The target is a cupin domain protein from Pseudodesulfovibrio.

Target sequence: MPDITRMFRGPLNDFEVEVVFGGTEDTSPYEAHTYEEYVFLAEGEIVVTRDDRDEPETFTGPAYLHVPTGVMHSFDLRKTPTRLVVIHPARNDGGV

Starting nanobody sequence: QVQLQESGGGLVQAGGSLRLSCAASGRTSDIDYMGWFRQAPGKEREFVATVELSTGSTVYADFVKGRFTLSRDNAKNMVYLQMNSLKPEDTAVYYCGAFVPIRDSPSGGYYIYWGQGTQVTVSS

The two are predicted to dock like this:
Amino acid sequence: MPDITRMFRGPLNDFEVEVVFGGTEDTSPYEAHTYEEYVFLAEGEIVVTRDDRDEPETFTGPAYLHVPTGVMHSFDLRKTPTRLVVIHPARNDGGV
Amino acid sequence: QVQLQESGGGLVQAGGSLRLSCAASGRTSDIDYMGWFRQAPGKEREFVATVELSTGSTVYADFVKGRFTLSRDNAKNMVYLQMNSLKPEDTAVYYCGAFVPIRDSPSGGYYIYWGQGTQVTVSS
Repeated sequence: MPDITRMFRGPLNDFEVEVVFGGTEDTSPYEAHTYEEYVFLAEGEIVVTRDDRDEPETFTGPAYLHVPTGVMHSFDLRKTPTRLVVIHPARNDGGV
Repeated sequence: QVQLQESGGGLVQAGGSLRLSCAASGRTSDIDYMGWFRQAPGKEREFVATVELSTGSTVYADFVKGRFTLSRDNAKNMVYLQMNSLKPEDTAVYYCGAFVPIRDSPSGGYYIYWGQGTQVTVSS
């Protein structure tokens, strides 16, 4: 299981930054959100499966990607360590 | 299960209007949000608008710029997208989506149920 730390949540409870420390075999659930996210892959490797692409995509750090609102997606971490910064610029669902 | 059926797409001249409809059936009480998305050939699917069904609160993509209005009729399990001042760049397949919460998701994630899509073509 990756270590996910909320680095920051803005004063309107809508801007959020998370830091993810994980490795090989860590995965995220296949799900969508009512908000978008930007992911900076600082180090490591991920495979991203998303329903708006024909095939999974592999990213090797440093890299970034954007997951739009409503896109089903999962991340599969393929190296130890893999380190991500996940940015939710307008988290609007009252999330934790 | 949730089923979605879109209607109202078609061919329209630039500056014209269309009204898209989406009917939800099945376990509709599980739906938290409904919305519209669009995808042109060779492009990413992009968010257009969502409404939270319990509150009526709406969110629009920036490119909408007041041209589209999303509304709901909870008694009929319908949402509508009124599209005015249409431009050729609005040409896309428009998909209705229904967001159903994933129980006990740590991230507060959703399953999305999609309709089949309806083609909107705006000619110059």

Every effect described here rests on scoring a predicted interface, so structures and outcomes alike are computed rather than measured.

## Candidate 1

What does S107A+G108D, in the binder's CDR3 loop, do to the starting baseline? Computed binding goes down. Alanine lacks the hydroxyl that S107 uses to hydrogen-bond with target E31, while G108 has no steady contact to lose. The candidate cannot be placed reliably, so blaming that bond is only an inference.

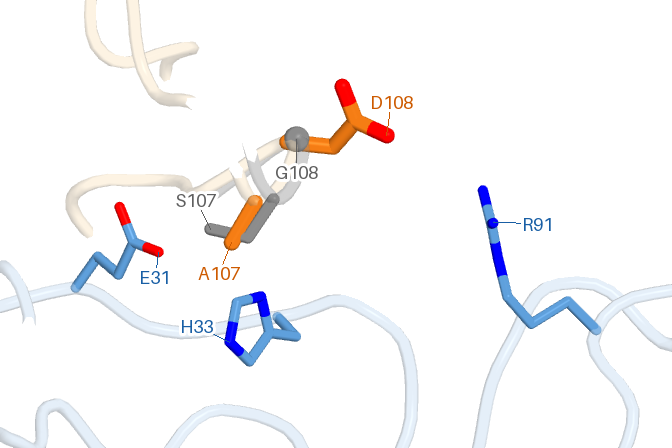
S107A+G108D near target E31, H33 and R91, with old side chains gray, new ones orange and target residues blue. In every panel, a dashed line is a polar contact in that particular model; the text goes by what most predictions agree on, which may be fewer bonds.

## Candidate 2

How does F99W+G108D fare in CDR3? It is expected to hurt. Binder F99 rests against target H33, T34 and G70, where tryptophan may be too bulky. The new binding mode is uncertain, however, and the aspartate shared with the previous candidate could also be responsible.

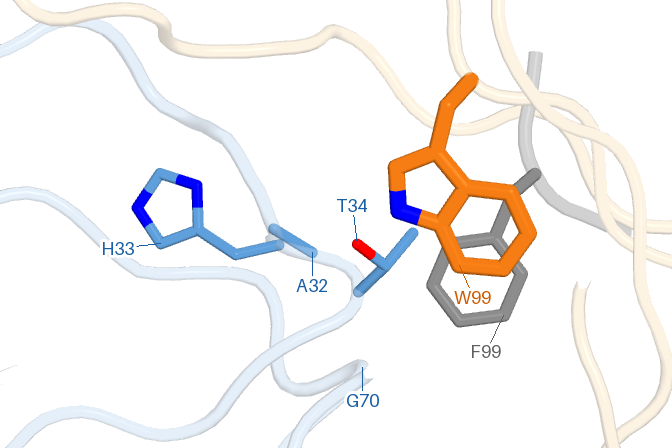
F99W beside target A32, H33, T34 and G70.

## Candidate 3

What comes of the CDR3 pair G108R+Y110F? It is superior by the score and becomes the baseline. Like tyrosine, F110 lies against target T34 and forms a backbone-to-backbone hydrogen bond with target A32. R108 brushes target H33, D93 and V96. Attraction to the acidic D93 may contribute, though neither edit is tested alone.

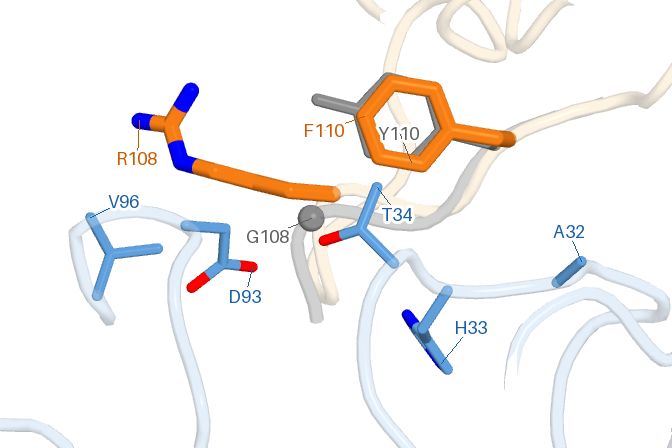
G108R+Y110F with target A32, H33, T34, D93 and V96.

## Candidate 4

What happens with Y33H+R108I, spanning CDR1 and CDR3? Computed binding goes down sharply. In the baseline, binder Y33 leans on target T34. Histidine offers a smaller, more polar ring, and isoleucine removes the positive charge near target D93. Either could matter, but no dependable arrangement emerges to separate them.

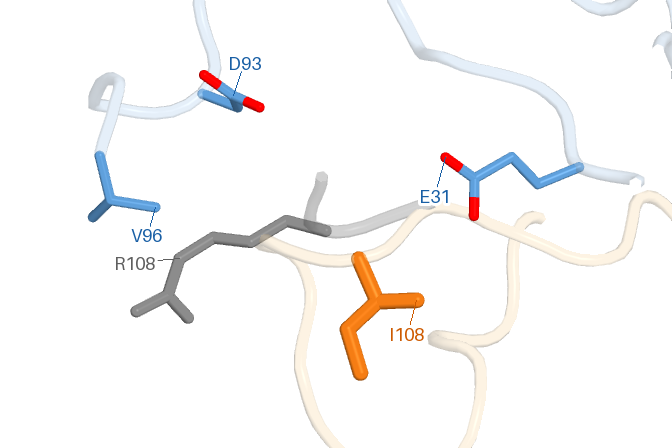
R108I laid onto the baseline pose, near target E31, D93 and V96.

## Candidate 5

How does Y33N+P106M compare with the baseline? It is inferior by the score. Asparagine cannot offer target T34 an aromatic face, and replacing P106, which has no stable target contact, may loosen CDR3. Both explanations are tentative because the candidate's placement is unresolved.

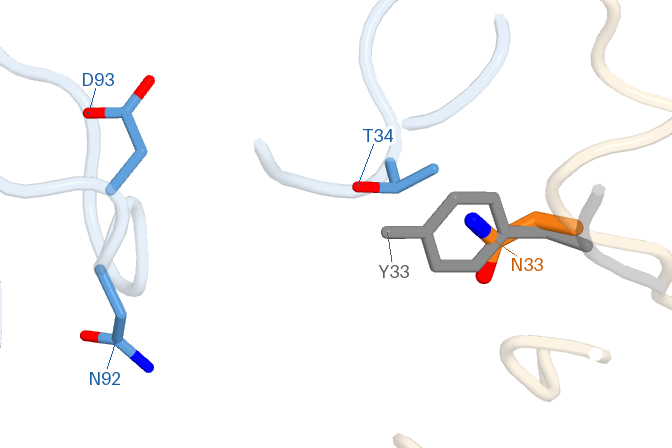
Y33N near target T34, N92 and D93.

## Candidate 6

What is the effect of R108I+I112K in CDR3? The pair is predicted to be strongly deleterious. Binder I112 sits against target A32 and G70, which offer no countercharge for a lysine. Removing R108 from beside target D93 may add to the cost, although there is no reliable complex to inspect.

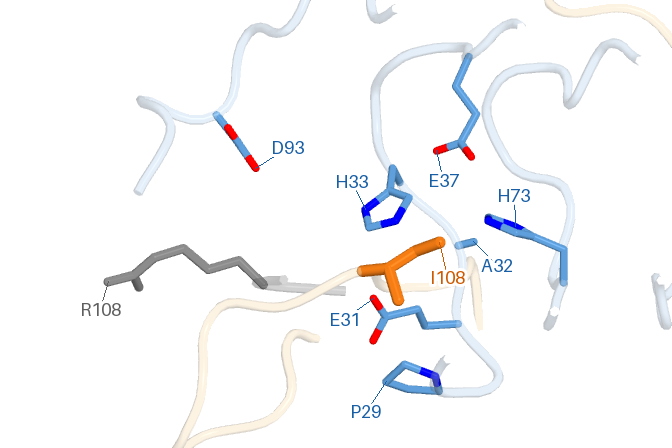
R108I overlaid on the baseline pose, with target residues including E31, H33 and D93.

## Candidate 7

Does I102M+F110L in CDR3 help or hurt? It is expected to hurt greatly. Binder I102 contacts target E31, and the F110 ring covers target T34. Both replacements are hydrophobic, yet the candidate finds no convincing position, suggesting that shape matters at one or both sites.

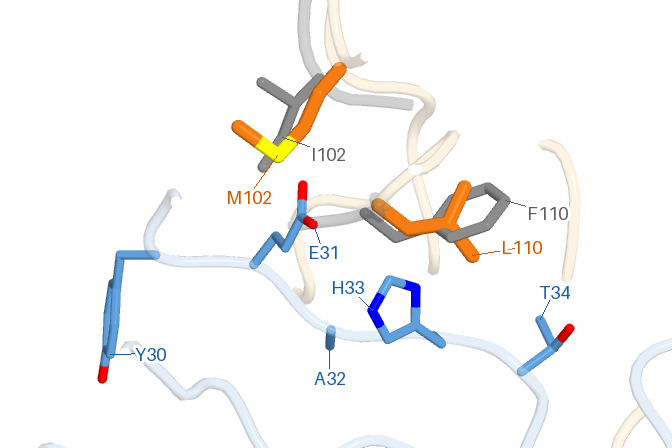
I102M+F110L along target Y30 through T34.

## Candidate 8

What does S107T+F110Y change? Computed binding stays about level, and the baseline is kept. Threonine's hydroxyl preserves the hydrogen bond to target E31, while tyrosine keeps the backbone bond to target A32 and the packing against T34. Either aromatic ring seems to suit binder position 110.

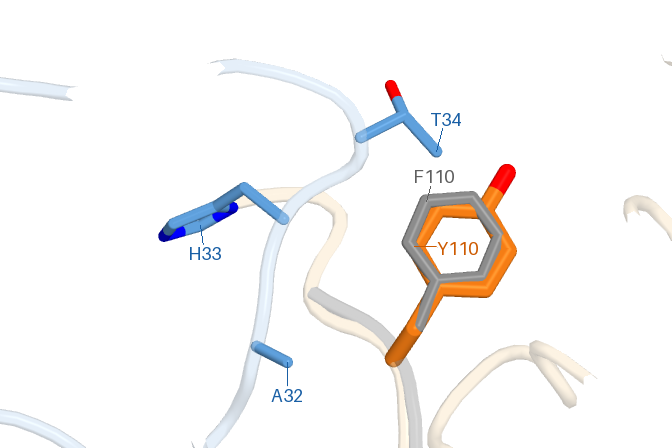
F110Y beside target A32, H33 and T34.

## Candidate 9

How does CDR3 respond to G109A+Y111L? The candidate is far inferior by the score. Binder G109 skims target E31, A32 and H33, while Y111 lies against target M72. Alanine may crowd or reshape the loop, and leucine may pack differently, but the predicted complex is too uncertain to tell.

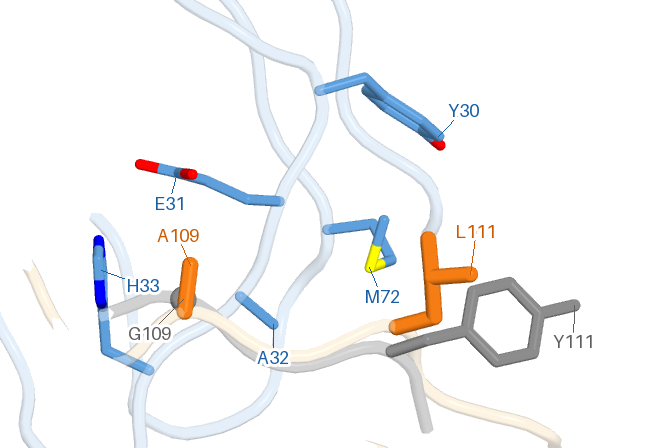
G109A+Y111L with target Y30 through H33 and M72.

## Candidate 10

What does I112A do alone, late in CDR3? Computed binding goes up, making this the new baseline. Alanine contacts target M72 in place of A32 and G70. In the binder's framework, Q39 gains a hydrogen bond to the backbone of target D52, and E44 gains a salt bridge with target R50 and a hydrogen bond to H66.

Binder F99 stops packing against target T34, as does binder Y111 against target M72. The smaller side chain plausibly lets the framework settle into polar contacts that outweigh these losses.

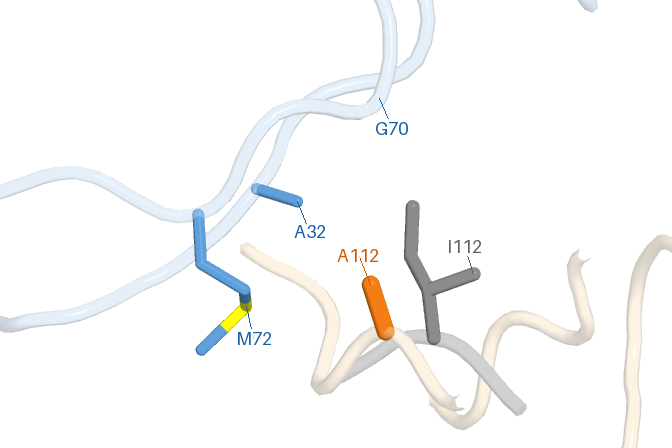
I112A among target A32, G70 and M72.

## Candidate 11

What follows from S105G+A112I in CDR3? It is predicted to be highly deleterious. Glycine loses the serine's hydrogen bond to target E31, and isoleucine returns to target A32 and G70. The binder shifts, giving up the new Q39 and E44 bonds and bringing its E44 near the similarly negative target D52. Both edits may contribute.

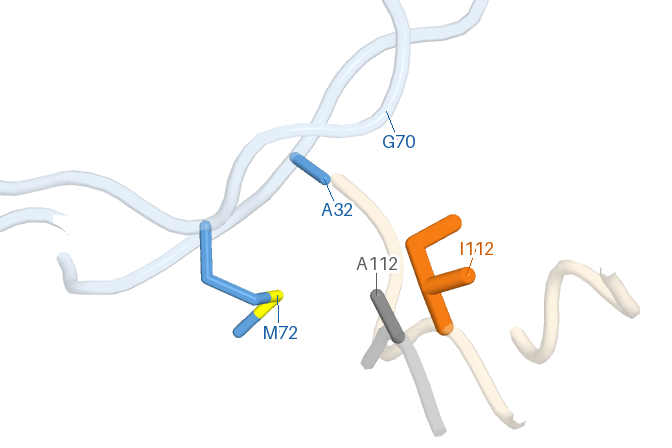
A112I among target A32, G70 and M72.

## Candidate 12

Where does I102N+G109S leave computed binding? It goes down steeply. Asparagine replaces the hydrophobic surface that binder I102 presents to target E31, and serine adds a side chain where the loop passes target E31 through H33. Without a trustworthy placement, the cause remains open.

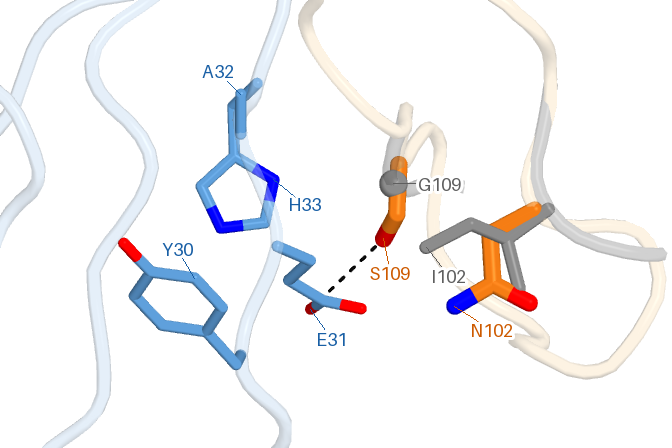
I102N+G109S along target Y30 through H33.

## Candidate 13

What about T50N, a single edit in CDR2? It is expected to hurt severely. Binder T50 only grazes target G95, and the candidate has no well-defined binding mode, so the contacts do not explain a loss this large.

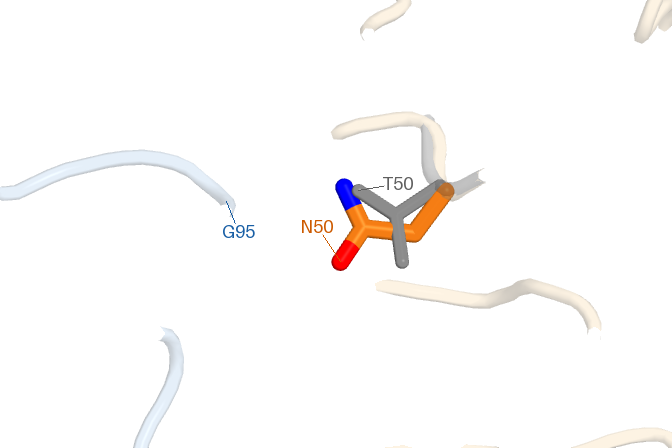
T50N laid onto the baseline pose, near target G95.

## Candidate 14

How does I102Q+Y111Q perform in CDR3? It is predicted to be beneficial, and both edits join the baseline. Q102 keeps the packing against target E31 and adds a hydrogen bond to the backbone of target Y30. Q111, like the tyrosine before it, scarcely meets target M72. Glutamine's reach and polar tip at 102 offer a plausible explanation, though that edit is not isolated.

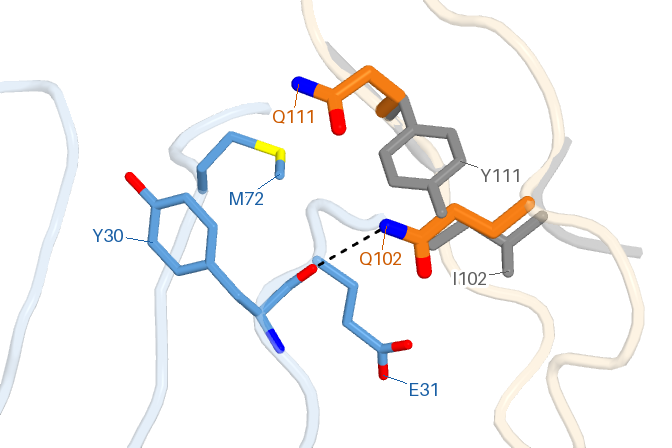
I102Q+Y111Q with target Y30, E31 and M72.

## Candidate 15

What results from S107E+F110S? The pair is much inferior by the score. Glutamate loses the hydrogen bond to target E31 and puts a like charge nearby. S110 keeps the backbone bond to target A32 but lacks the ring's packing against A32 and T34, and binder Q102 no longer packs against target E31.

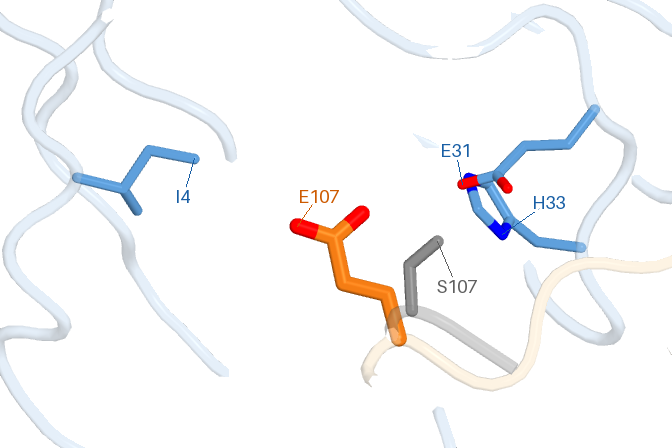
S107E near target I4, E31 and H33.

## Candidate 16

Which way does P101G+G109S in CDR3 move computed binding? It goes down. Binder position 101 has no steady contact before or after. S109 gains packing and a hydrogen bond with target E31, but binder S105 loses its own bond there, and Q102 loses its hold on target Y30 and E31. The loop may be rearranging at a net cost.

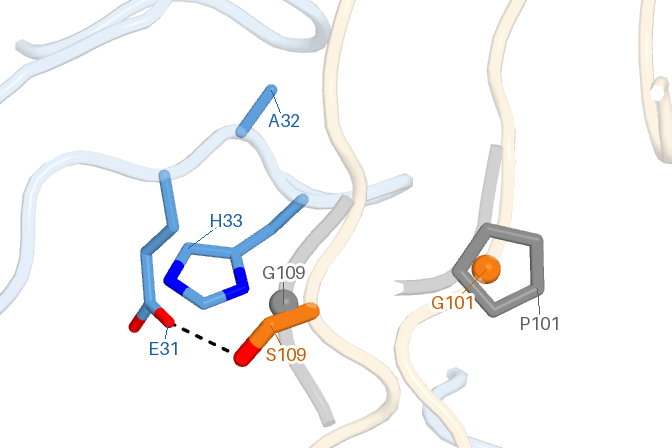
P101G+G109S beside target E31, A32 and H33.

## Candidate 17

How does G109S+A112L turn out? It is predicted to be strongly deleterious. Both edits enlarge small binder residues, one beside target E31 through H33 and the other against target M72. Crowding would fit the earlier results at these positions, but no reliable geometry confirms it.

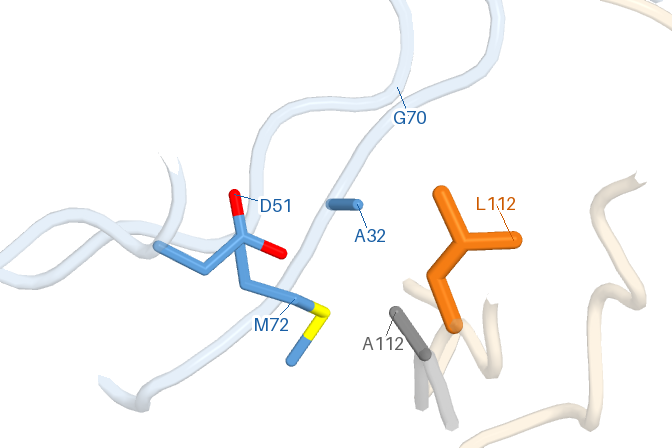
A112L among target A32, D51, G70 and M72.

## Candidate 18

What does S107K do by itself? It is predicted to be neutral, so the baseline keeps serine. Lysine trades the hydrogen bond with target E31 for a salt bridge with target E18. One polar contact apparently compensates for the other.

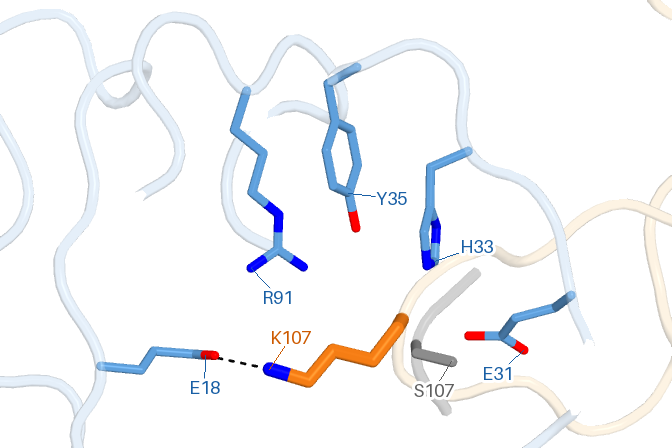
S107K with target E18, E31, H33, Y35 and R91.

## Candidate 19

What is the outcome of S107N+G109Y? Computed binding goes down by a wide margin. Y109 presses against target E31 and H33, and binder Y33 gains contact with target G94. However, binder positions 105 and 107 both lose their hydrogen bonds to target E31. The added ring may displace the loop from that carboxylate.

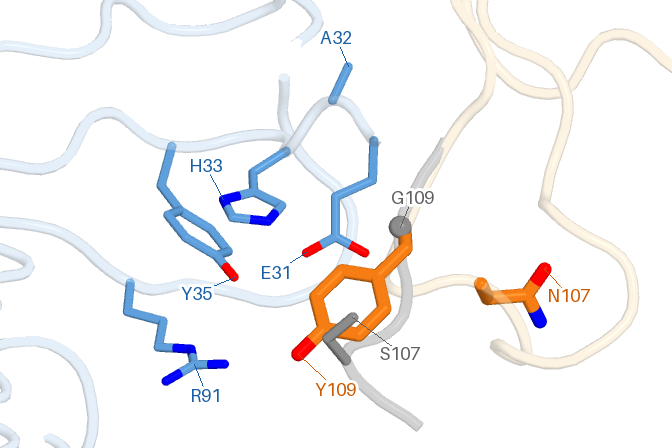
S107N+G109Y near target E31, A32, H33, Y35 and R91.

## The resulting design

The best design is candidate 14, which carries I102Q+G108R+Y110F+Y111Q+I112A and is far superior to the start by the score.

Final sequence: QVQLQESGGGLVQAGGSLRLSCAASGRTSDIDYMGWFRQAPGKEREFVATVELSTGSTVYADFVKGRFTLSRDNAKNMVYLQMNSLKPEDTAVYYCGAFVPQRDSPSRGFQAYWGQGTQVTVSS

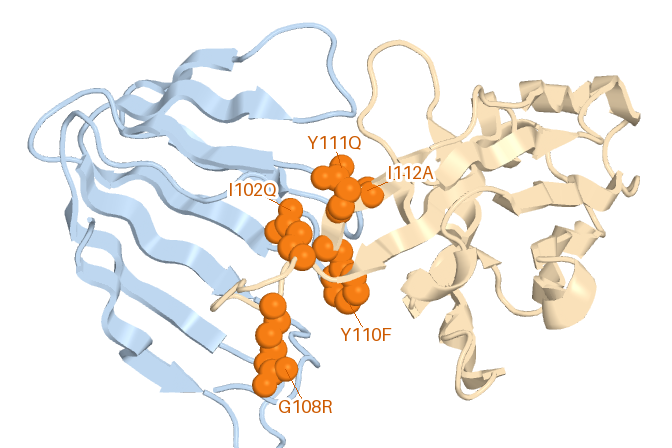
The whole final complex, with the target pale blue, the binder pale orange and side chains that differ from the start as orange spheres.

## What the target wants

The predictions favor a CDR3 that follows target Y30 through T34 closely. Binder Q102 supplies packing and a hydrogen bond to the target backbone, S105 and S107 offer hydroxyls to target E31, and an aromatic ring at 110 covers target T34 while its backbone pairs with target A32. Binder position 107 also accepts threonine or lysine.

They also favor a small residue at binder position 112, where alanine against target M72 accompanies framework bonds from Q39 to target D52 and from E44 to target R50 and H66. Binder aromatics complete the modelled interface: Y33 meets target T34, F47 meets target T69, and F37, F99 and W114 gather around target G70. The framework positions themselves are untested by edits.

The predictions argue against bulk at binder position 112 and asparagine at 50. On the less direct evidence of paired edits, they also discourage replacing G109, putting an acid at 107 or 108, and giving up Y33 or the ring at 110.